The surface covered by this antibody Fv was mostly helical, with some loop and a little strand alongside, and it belonged to the Na+-translocating membrane potential-generating system MpsC domain-containing protein. All the structures and binding effects below were computed, and none was measured.

Target sequence: MTKGQVEAQISEAISKFEFEHMGRGPERIRTIIFQDMIVIRIKGFLSVSEKSLSQTKEGVELVKRMRTALFENARDLLEETIKSVIDVDIISTYSDVSTRTGEKIIAIVADRDIEKTII

Starting Fv: VH: EVQLVESGGGLVQPGGSLRLSCAASGYDLSEYVTHWVRQAPGKGLEWVGYNYPRIGAINYNEKFKGRFTISSDKSKNTAYLQMNSLRAEDTAVYYCSRHDTETDGLYWGQGTLVTVSS VL: DIQMTQSPSSLSASVGDRVTITCRASQAILIDLAWYQQKPGKAPKLLIYSASNLHTGVPSRFSGSGSGTDFTLTISSLQPEDFATYYCQEQFSKVLTFGQGTKVEIK

Predicted structure:
């Protein structure tokens, strides 16, 4: 598989993961593999309610707390989803949501240069 | 404009089968979650299940699992609810609905009546 | 699974009355709650989304409030066209869970 084909397969797998475990499917997912990292940007992630709630400081805090808890509860399954596409061990994963744009970002650090494992 | 039109309801005997259709227009049905919701006469709204064709996700209210099958046909832009082993308590108006991204509310069809009686 | 408990199941009121309907979720759902109005023989009509946002074309006598587990629909001055059944519905999960409904009847 090419790098672009692997990136596309990761985006598809994450789209299904997000729908099944995080509440809804996103509008658009982009995946970039660079060296030992996978970066996934998810556009259209926040719901109408979450955007409405984010009009205040208190609402922003509540949305971020909820999304952090959901991510932490689903971390292992997310990592299994990535490993179903690429044969690497995962060292760490990170996630945050932007209440300004409604986007989510996920960053994954692997145990080796992923680009070199894809030929 | 977004429209959903249910059809295929009617009178059927207990133990019988019936297939309901939800014809969608104004959007590509395969890109959205379609729900089936029913309402027995004088009763509340009861979720039956959903289909999200884009990712192949289908889920059922456990109450109906094994008797009801949800599917879609992309070429006809239509969702289906296949109902088997029908019982008198399945008598209801059946609605299809789709998520509205601006409100997180639902677009509803007009419903189709299914009557299960001897 | 989320359960939605709506109360009362029915009420009788006169034109001009203030009507309050409550909905309780079995777990916290932020402000992810919609209110629907349904008249006999018709599909449900969206009134309120995200707990308190009035849907386009809905009269200002309707209002919603609440967050977490407890939510309220209020009709400040009941009109003849408001006699109907009202349902809450959680917008938090990917399945649909409705309250059992509240029928508002003429006294």
């Amino acid at each position: 598989m090419t790098k672009g084909q692997v990136e596309a397969q990761i985006s598809e797998a994450i789209s299904k993961f997000e729908f099944e475990h995080m509440g809804r499917g996103p509008e658009r997912i982009r995946t970039i593999i660079f060296q030992d990292m996978i970066v996934i940007r998810i556009k259209g992630f926040l719901s109408v309610s979450e955007k409405s709630l984010s009009q205040t400081k208190e609402g922003v805090e509540l949305v971020k707390r909820m999304r952090t808890a959901l991510f932490e509860n689903a971390r292992d399954l997310l990592e299994e989803t990535i490993k179903s596409v690429i044969d690497v061990d995962i060292i760490s994963t990170y996630s945050d949501v932007s209440t300004r744009t409604g986007e989510k970002i996920i960053a994954i650090v692997a145990d080796r240069d992923i680009e070199k494992t894809i030929i | 404009e977004v429209q959903l039109v249910e059809s295929g309801g009617g009178l059927v005997q207990p133990g019988g089968s019936l297939r309901l259709s939800c014809a969608a227009s104004g959007y590509d049905l395969s890109e959205y979650v379609t729900h089936w919701v029913r309402q027995a006469p004088g009763k509340g709204l009861e979720w039956v299940g959903y289909n999200y064709p884009r990712i192949g996700a289908i889920n059922y209210n456990e109450k109906f699992k094994g008797r009801f099958t949800i599917s879609s046909d992309k070429s006809k832009n239509t969702a289906y609810l296949q109902m088997n082993s029908l019982r008198a308590e399945d008598t209801a108006v059946y609605y299809c609905s789709r998520h509205d991204t601006e409100t997180d509310g639902l677009y509803w069809g007009q419903g189709t009546l299914v009557t299960v009686s001897s | 699974d989320i359960q939605m408990t709506q109360s009362p199941s029915s009420l009788s009121a006169s034109v001009g009355d203030r009507v309050t309907i409550t909905c309780r979720a079995s777990q916290a759902i932020l402000i992810d709650l919609a209110w629907y109005q349904q008249k006999p023989g018709k599909a449900p009509k969206l009134l309120i989304y995200s707990a308190s946002n009035l849907h386009t074309g809905v009269p200002s006598r309707f209002s919603g409030s609440g967050s977490g587990t407890d939510f309220t629909l209020t009709i400040s001055s009941l009109q003849p066209e408001d006699f109907a059944t009202y349902y809450c519905q959680e917008q938090f999960s990917k399945v649909l869970t409705f309250g059992q409904g509240t029928k508002v009847e003429i006294k």

H: and L: mark the binder's heavy and light chains, and residues without a prefix are the target's. Numbering is sequential along each chain, so it won't match the usual antibody schemes. Each mutant was built on the baseline, meaning the best design up to that point. The first baseline was the starting Fv, which the modelling could not place reliably on the target.

The first mutant had E to Q at position H:102 in CDR-H3, where the glutamate had no assignable partner. With this replacement, predicted binding was poorer. The glutamine removed a negative charge at nearly constant size, but the mutant had no reliable placement either, so contacts could not explain the drop.

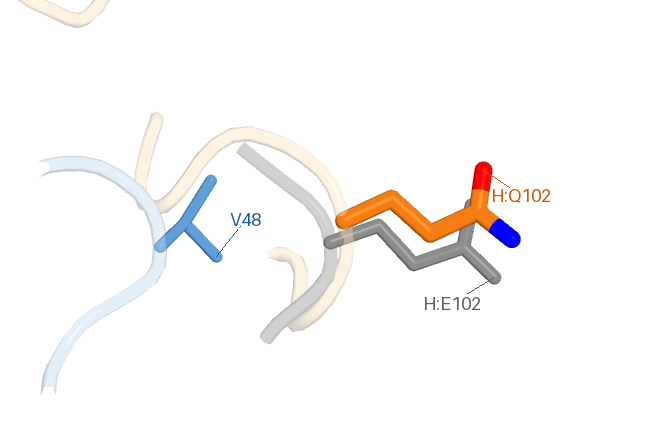
E to Q at H:102 beside V48, with the old side chain gray, the new one orange and the target blue, as in all the close-ups. Dashes in these pictures mark polar contacts in a single prediction; the description keeps to bonds found in a majority of the models.

Next door came T to E at position H:103, another residue with no known contacts. Owing to this replacement, the complex was predicted to weaken. A short, branched side chain had become a longer, charged one, and the binding geometry remained unresolved.

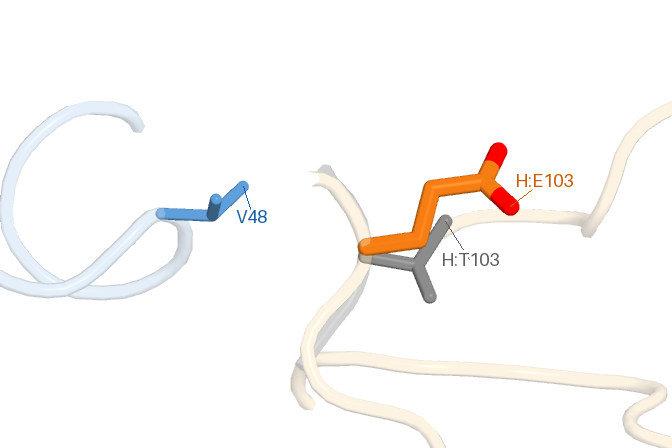
T to E at H:103, shown with V48.

In CDR-H2, Y to F at position H:50 took the hydroxyl off a tyrosine whose partners were uncertain. The modelled interface came out worse than the baseline's. The hydroxyl may have been useful to the fold or to the interface, but without a trustworthy complex I couldn't say which.

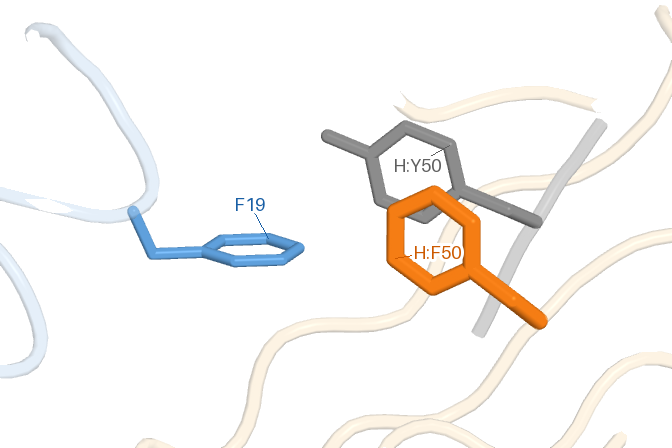
Y to F at H:50, shown with F19.

On the light chain, N to R at position L:53 changed a CDR-L2 asparagine with no established contacts. In the modelled complex, this mutant bound less favorably than the baseline. Arginine added reach and positive charge, yet the Fv still had no settled position.

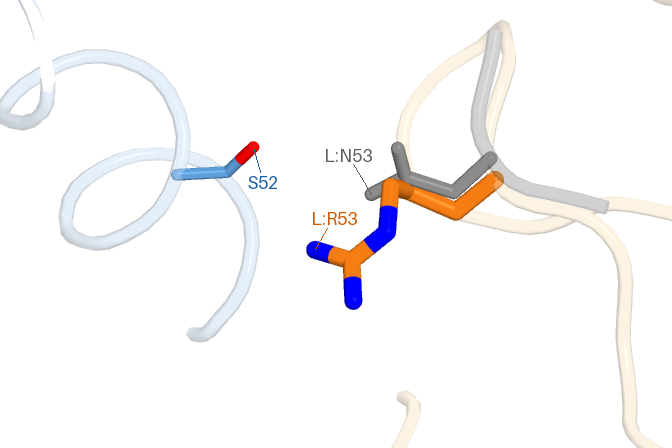
N to R at L:53, shown with S52.

Then came L to P at position L:30 in CDR-L1, where the leucine's neighbors could not be identified in the baseline. Basically, this pushed predicted binding downward. Proline offers less hydrophobic reach and restricts the backbone. Either could have hurt, though the placement was too uncertain to tell.

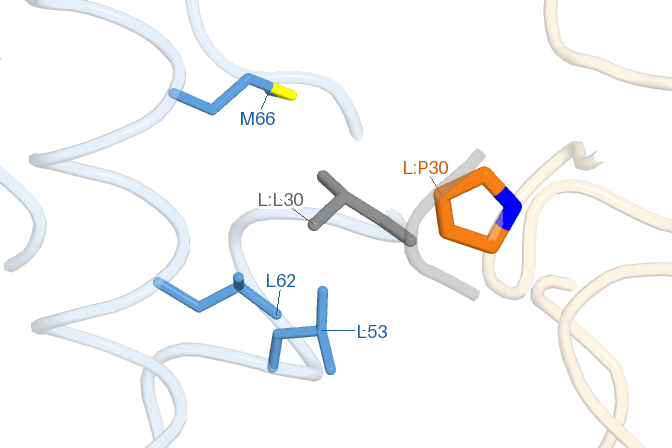
L to P at L:30, shown with L53, L62 and M66.

Back in CDR-H3, T to G at position H:101 removed a side chain with no identified partner. Bearing this replacement, the Fv was expected to bind less strongly, and it again lacked a dependable orientation. Glycine may have made the loop too flexible. With none of these replacements kept, the starting Fv was still the baseline.

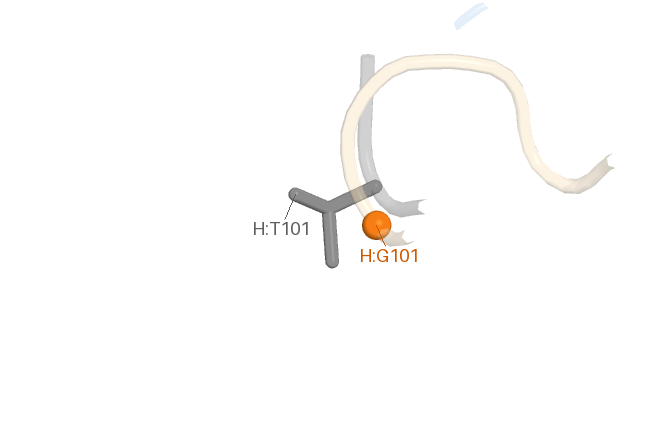
T to G at H:101, with no target residue near enough to draw.

The next mutant had A to S at position H:57 in CDR-H2, where the alanine had no assignable contacts. With this replacement, predicted binding was far better. The Fv now took up a well-defined position, with the serine lying against F19 and E20 and hydrogen bonding to E20. A small hydroxyl is a good partner for a carboxylate, and it plausibly helped anchor the loop, although one bond may not account for so large a gain. This became the baseline.

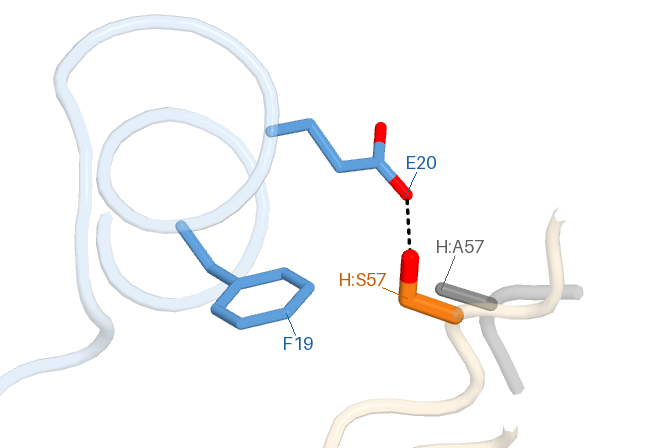
A to S at H:57, shown with F19 and E20.

In the same loop, I to D at position H:55 replaced an isoleucine that rested against F19. Owing to this replacement, the complex was predicted to weaken greatly. The Fv could no longer be placed with confidence. The likely trouble was trading hydrophobic cover of an aromatic ring for a charge that prefers water, and the nearby E20 may have added repulsion. The isoleucine stayed.

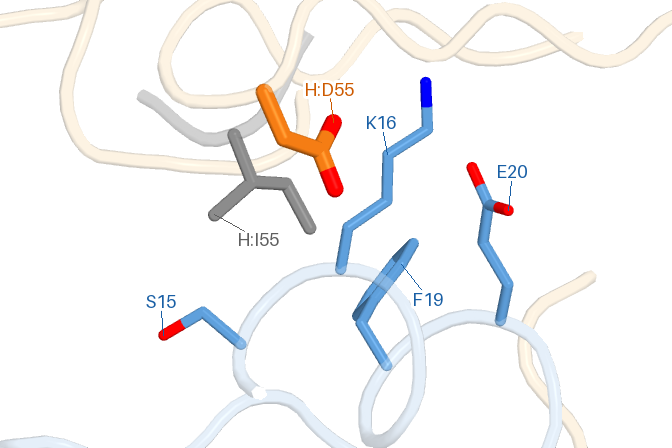
I to D at H:55, laid onto the baseline's pose and shown with S15, K16, F19 and E20.

L to I at position L:30 revisited the CDR-L1 leucine, which in this baseline touched L53, L62 and M66. The computed interface was worse than the baseline's. Isoleucine held on to L53 and M66 but lost L62. It branches closer to the backbone, so it probably fitted this hydrophobic patch less well. Since proline had also done worse, leucine's particular shape seemed to matter, and it was retained.

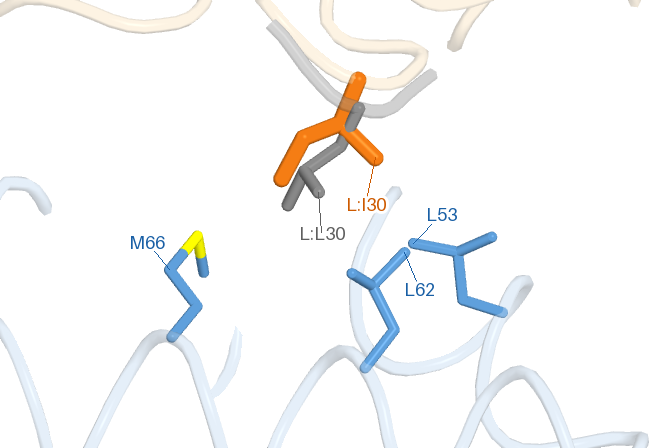
L to I at L:30, shown with L53, L62 and M66.

G to Q at position H:56 added a side chain to a CDR-H2 residue whose backbone hydrogen bonded to K16. In the modelled complex, the mutant bound about as favorably as the baseline. The glutamine only grazed K16, and the hydrogen bond was gone. Apparently that bond was dispensable and there was room for a larger residue. The baseline kept its glycine.

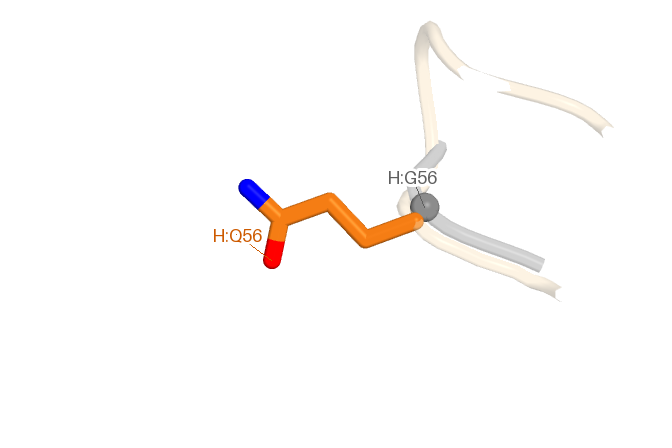
G to Q at H:56, with no target residue within drawing range.

In CDR-L3, K to S at position L:94 shortened a lysine that lay against F19 and E20 and hydrogen bonded to the E20 backbone. Basically, this pushed predicted binding upward. The serine kept only the F19 contact. Elsewhere, L:F92 gained packing against L70, while H:S57 lost its contact with F19. My reading is that shedding a long, charged side chain let the loop settle better against the hydrophobic surface. The new baseline carried both H:S57 and L:S94.

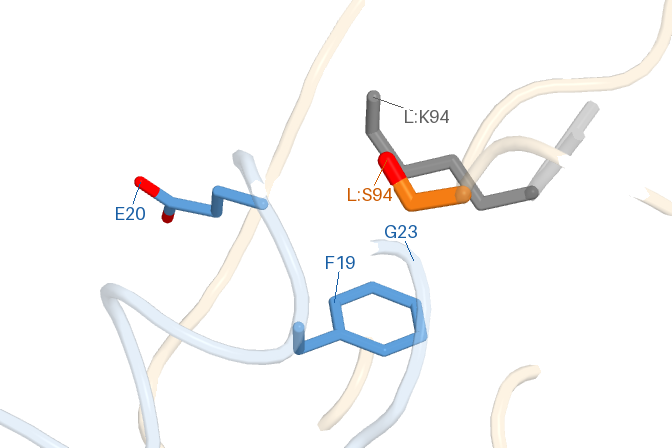
K to S at L:94, shown with F19, E20 and G23.

D to T at position H:104 changed a CDR-H3 aspartate that formed a salt bridge with R24, hydrogen bonded to the V48 backbone and packed against V48 too. Bearing this replacement, the Fv was expected to bind less strongly. Threonine merely brushed V48. R24 picked up a salt bridge with L:D32 and a hydrogen bond to the L:F92 backbone, but these evidently did not compensate. The aspartate, which was kept, probably suited this spot because one short carboxylate could serve both a charged group and the target backbone.

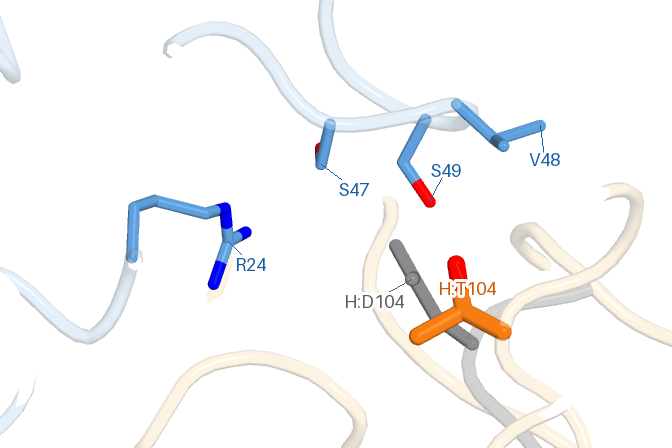
D to T at H:104, shown with R24, S47, V48 and S49.

R to I at position H:54 replaced a CDR-H2 arginine that hydrogen bonded to the backbone of P26. With this replacement, predicted binding was far poorer, and the model no longer gave a reliable placement. An exposed backbone carbonyl suits a long hydrogen bond donor, and isoleucine has neither the reach nor the donor group. That was a plausible cause, though the lost charge could also have contributed. The baseline was unchanged.

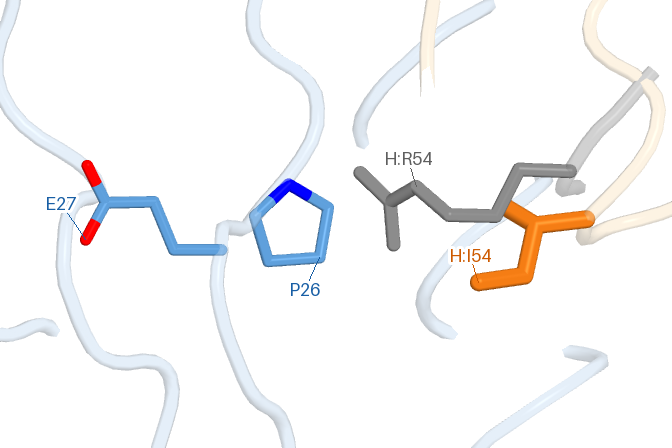
R to I at H:54, shown with P26 and E27.

In CDR-L1, D to S at position L:32 swapped out an aspartate that hydrogen bonded to S49. Owing to this replacement, the complex was predicted to strengthen. The serine made only slight contact with S49, so the contacts alone did not explain the gain. Perhaps stripping water from the carboxylate had cost more than its hydrogen bond repaid. L:S32 joined the other two serines in the baseline.

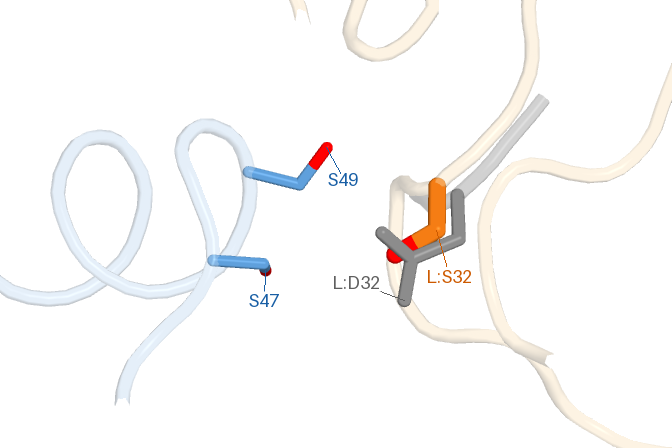
D to S at L:32, shown with S47 and S49.

S to P at position L:32 then changed that same serine, with its light touch on S49. The modelled interface was far worse than the baseline's. Proline just skimmed S47 and S49, and the Fv shifted on the target. H:S57 regained F19 and L:F92 reached H21 and M22, but H:R54 and H:D104 lost their hydrogen bonds to the P26 and V48 backbones, and H:I55 came off S15. Removing the charge was thus not sufficient here: the position probably also needed a backbone free of proline's ring. Serine stayed.

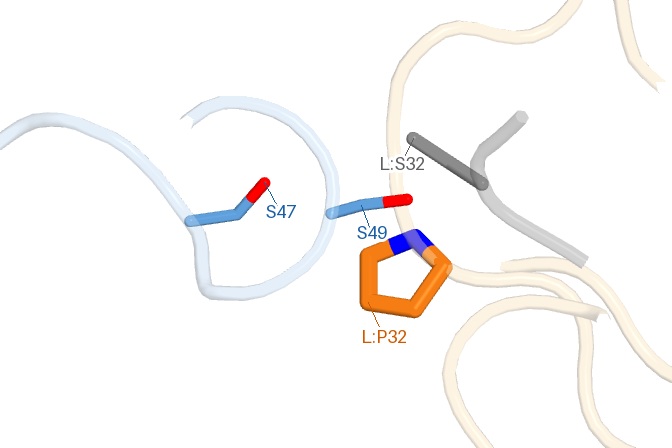
S to P at L:32, shown with S47 and S49.

T to D at position H:101 returned to the CDR-H3 threonine, which was only marginally in contact with V48. In the modelled complex, this mutant bound about as favorably as the baseline. Aspartate was just as peripheral and was not carried forward. Given the earlier glycine result, on a different baseline, having a side chain here may have mattered more to the loop than its charge did.

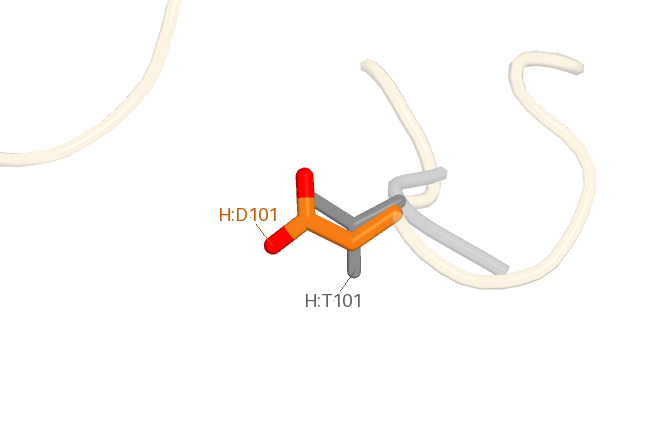
T to D at H:101, with no target residue close enough to show.

The best design overall carried A to S at H:57, K to S at L:94 and D to S at L:32. It had a confidently modelled interface and was predicted to bind far better than the starting Fv.

Final Fv: VH: EVQLVESGGGLVQPGGSLRLSCAASGYDLSEYVTHWVRQAPGKGLEWVGYNYPRIGSINYNEKFKGRFTISSDKSKNTAYLQMNSLRAEDTAVYYCSRHDTETDGLYWGQGTLVTVSS VL: DIQMTQSPSSLSASVGDRVTITCRASQAILISLAWYQQKPGKAPKLLIYSASNLHTGVPSRFSGSGSGTDFTLTISSLQPEDFATYYCQEQFSSVLTFGQGTKVEIK

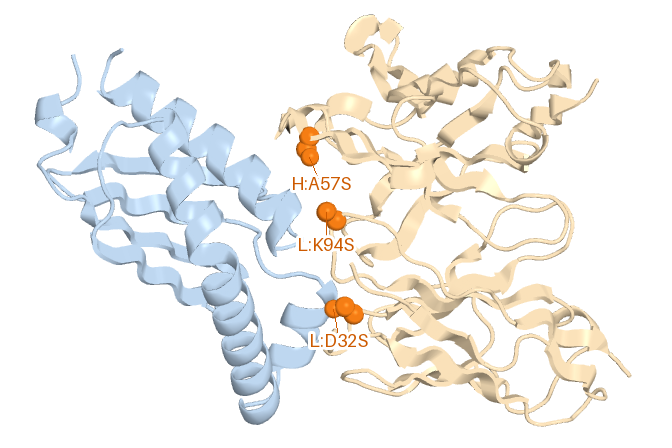
The whole final complex, with the target pale blue, the binder pale orange and the side chains that differ from the start as orange spheres.

For this target, the predictions favored surrounding F19 with aromatic and hydrophobic side chains: H:V33, H:Y50, H:Y52 and H:I55, with the small L:S94 alongside. The other hydrophobic area took leucine at L:30 against L53 and M66, L:I31 against S49 and L53, and L:F92 against M66 and L70, while the framework residue L:Y49 covered V48. Several of these were never varied, so their importance was inferred from contacts alone.

The favored polar partners were a small hydroxyl at H:57 for E20, a long donor at H:54 for the P26 backbone, and a carboxylate at H:104 for R24 and the V48 backbone. L:S50 supplied a hydrogen bond to S49. At L:32 and L:94, the models preferred neutral serine to the original charged residues, even at the price of a hydrogen bond each. The things to avoid, on these predictions, were an acid at H:55, proline at L:30 or L:32, isoleucine at L:30, and giving up H:R54 or H:D104.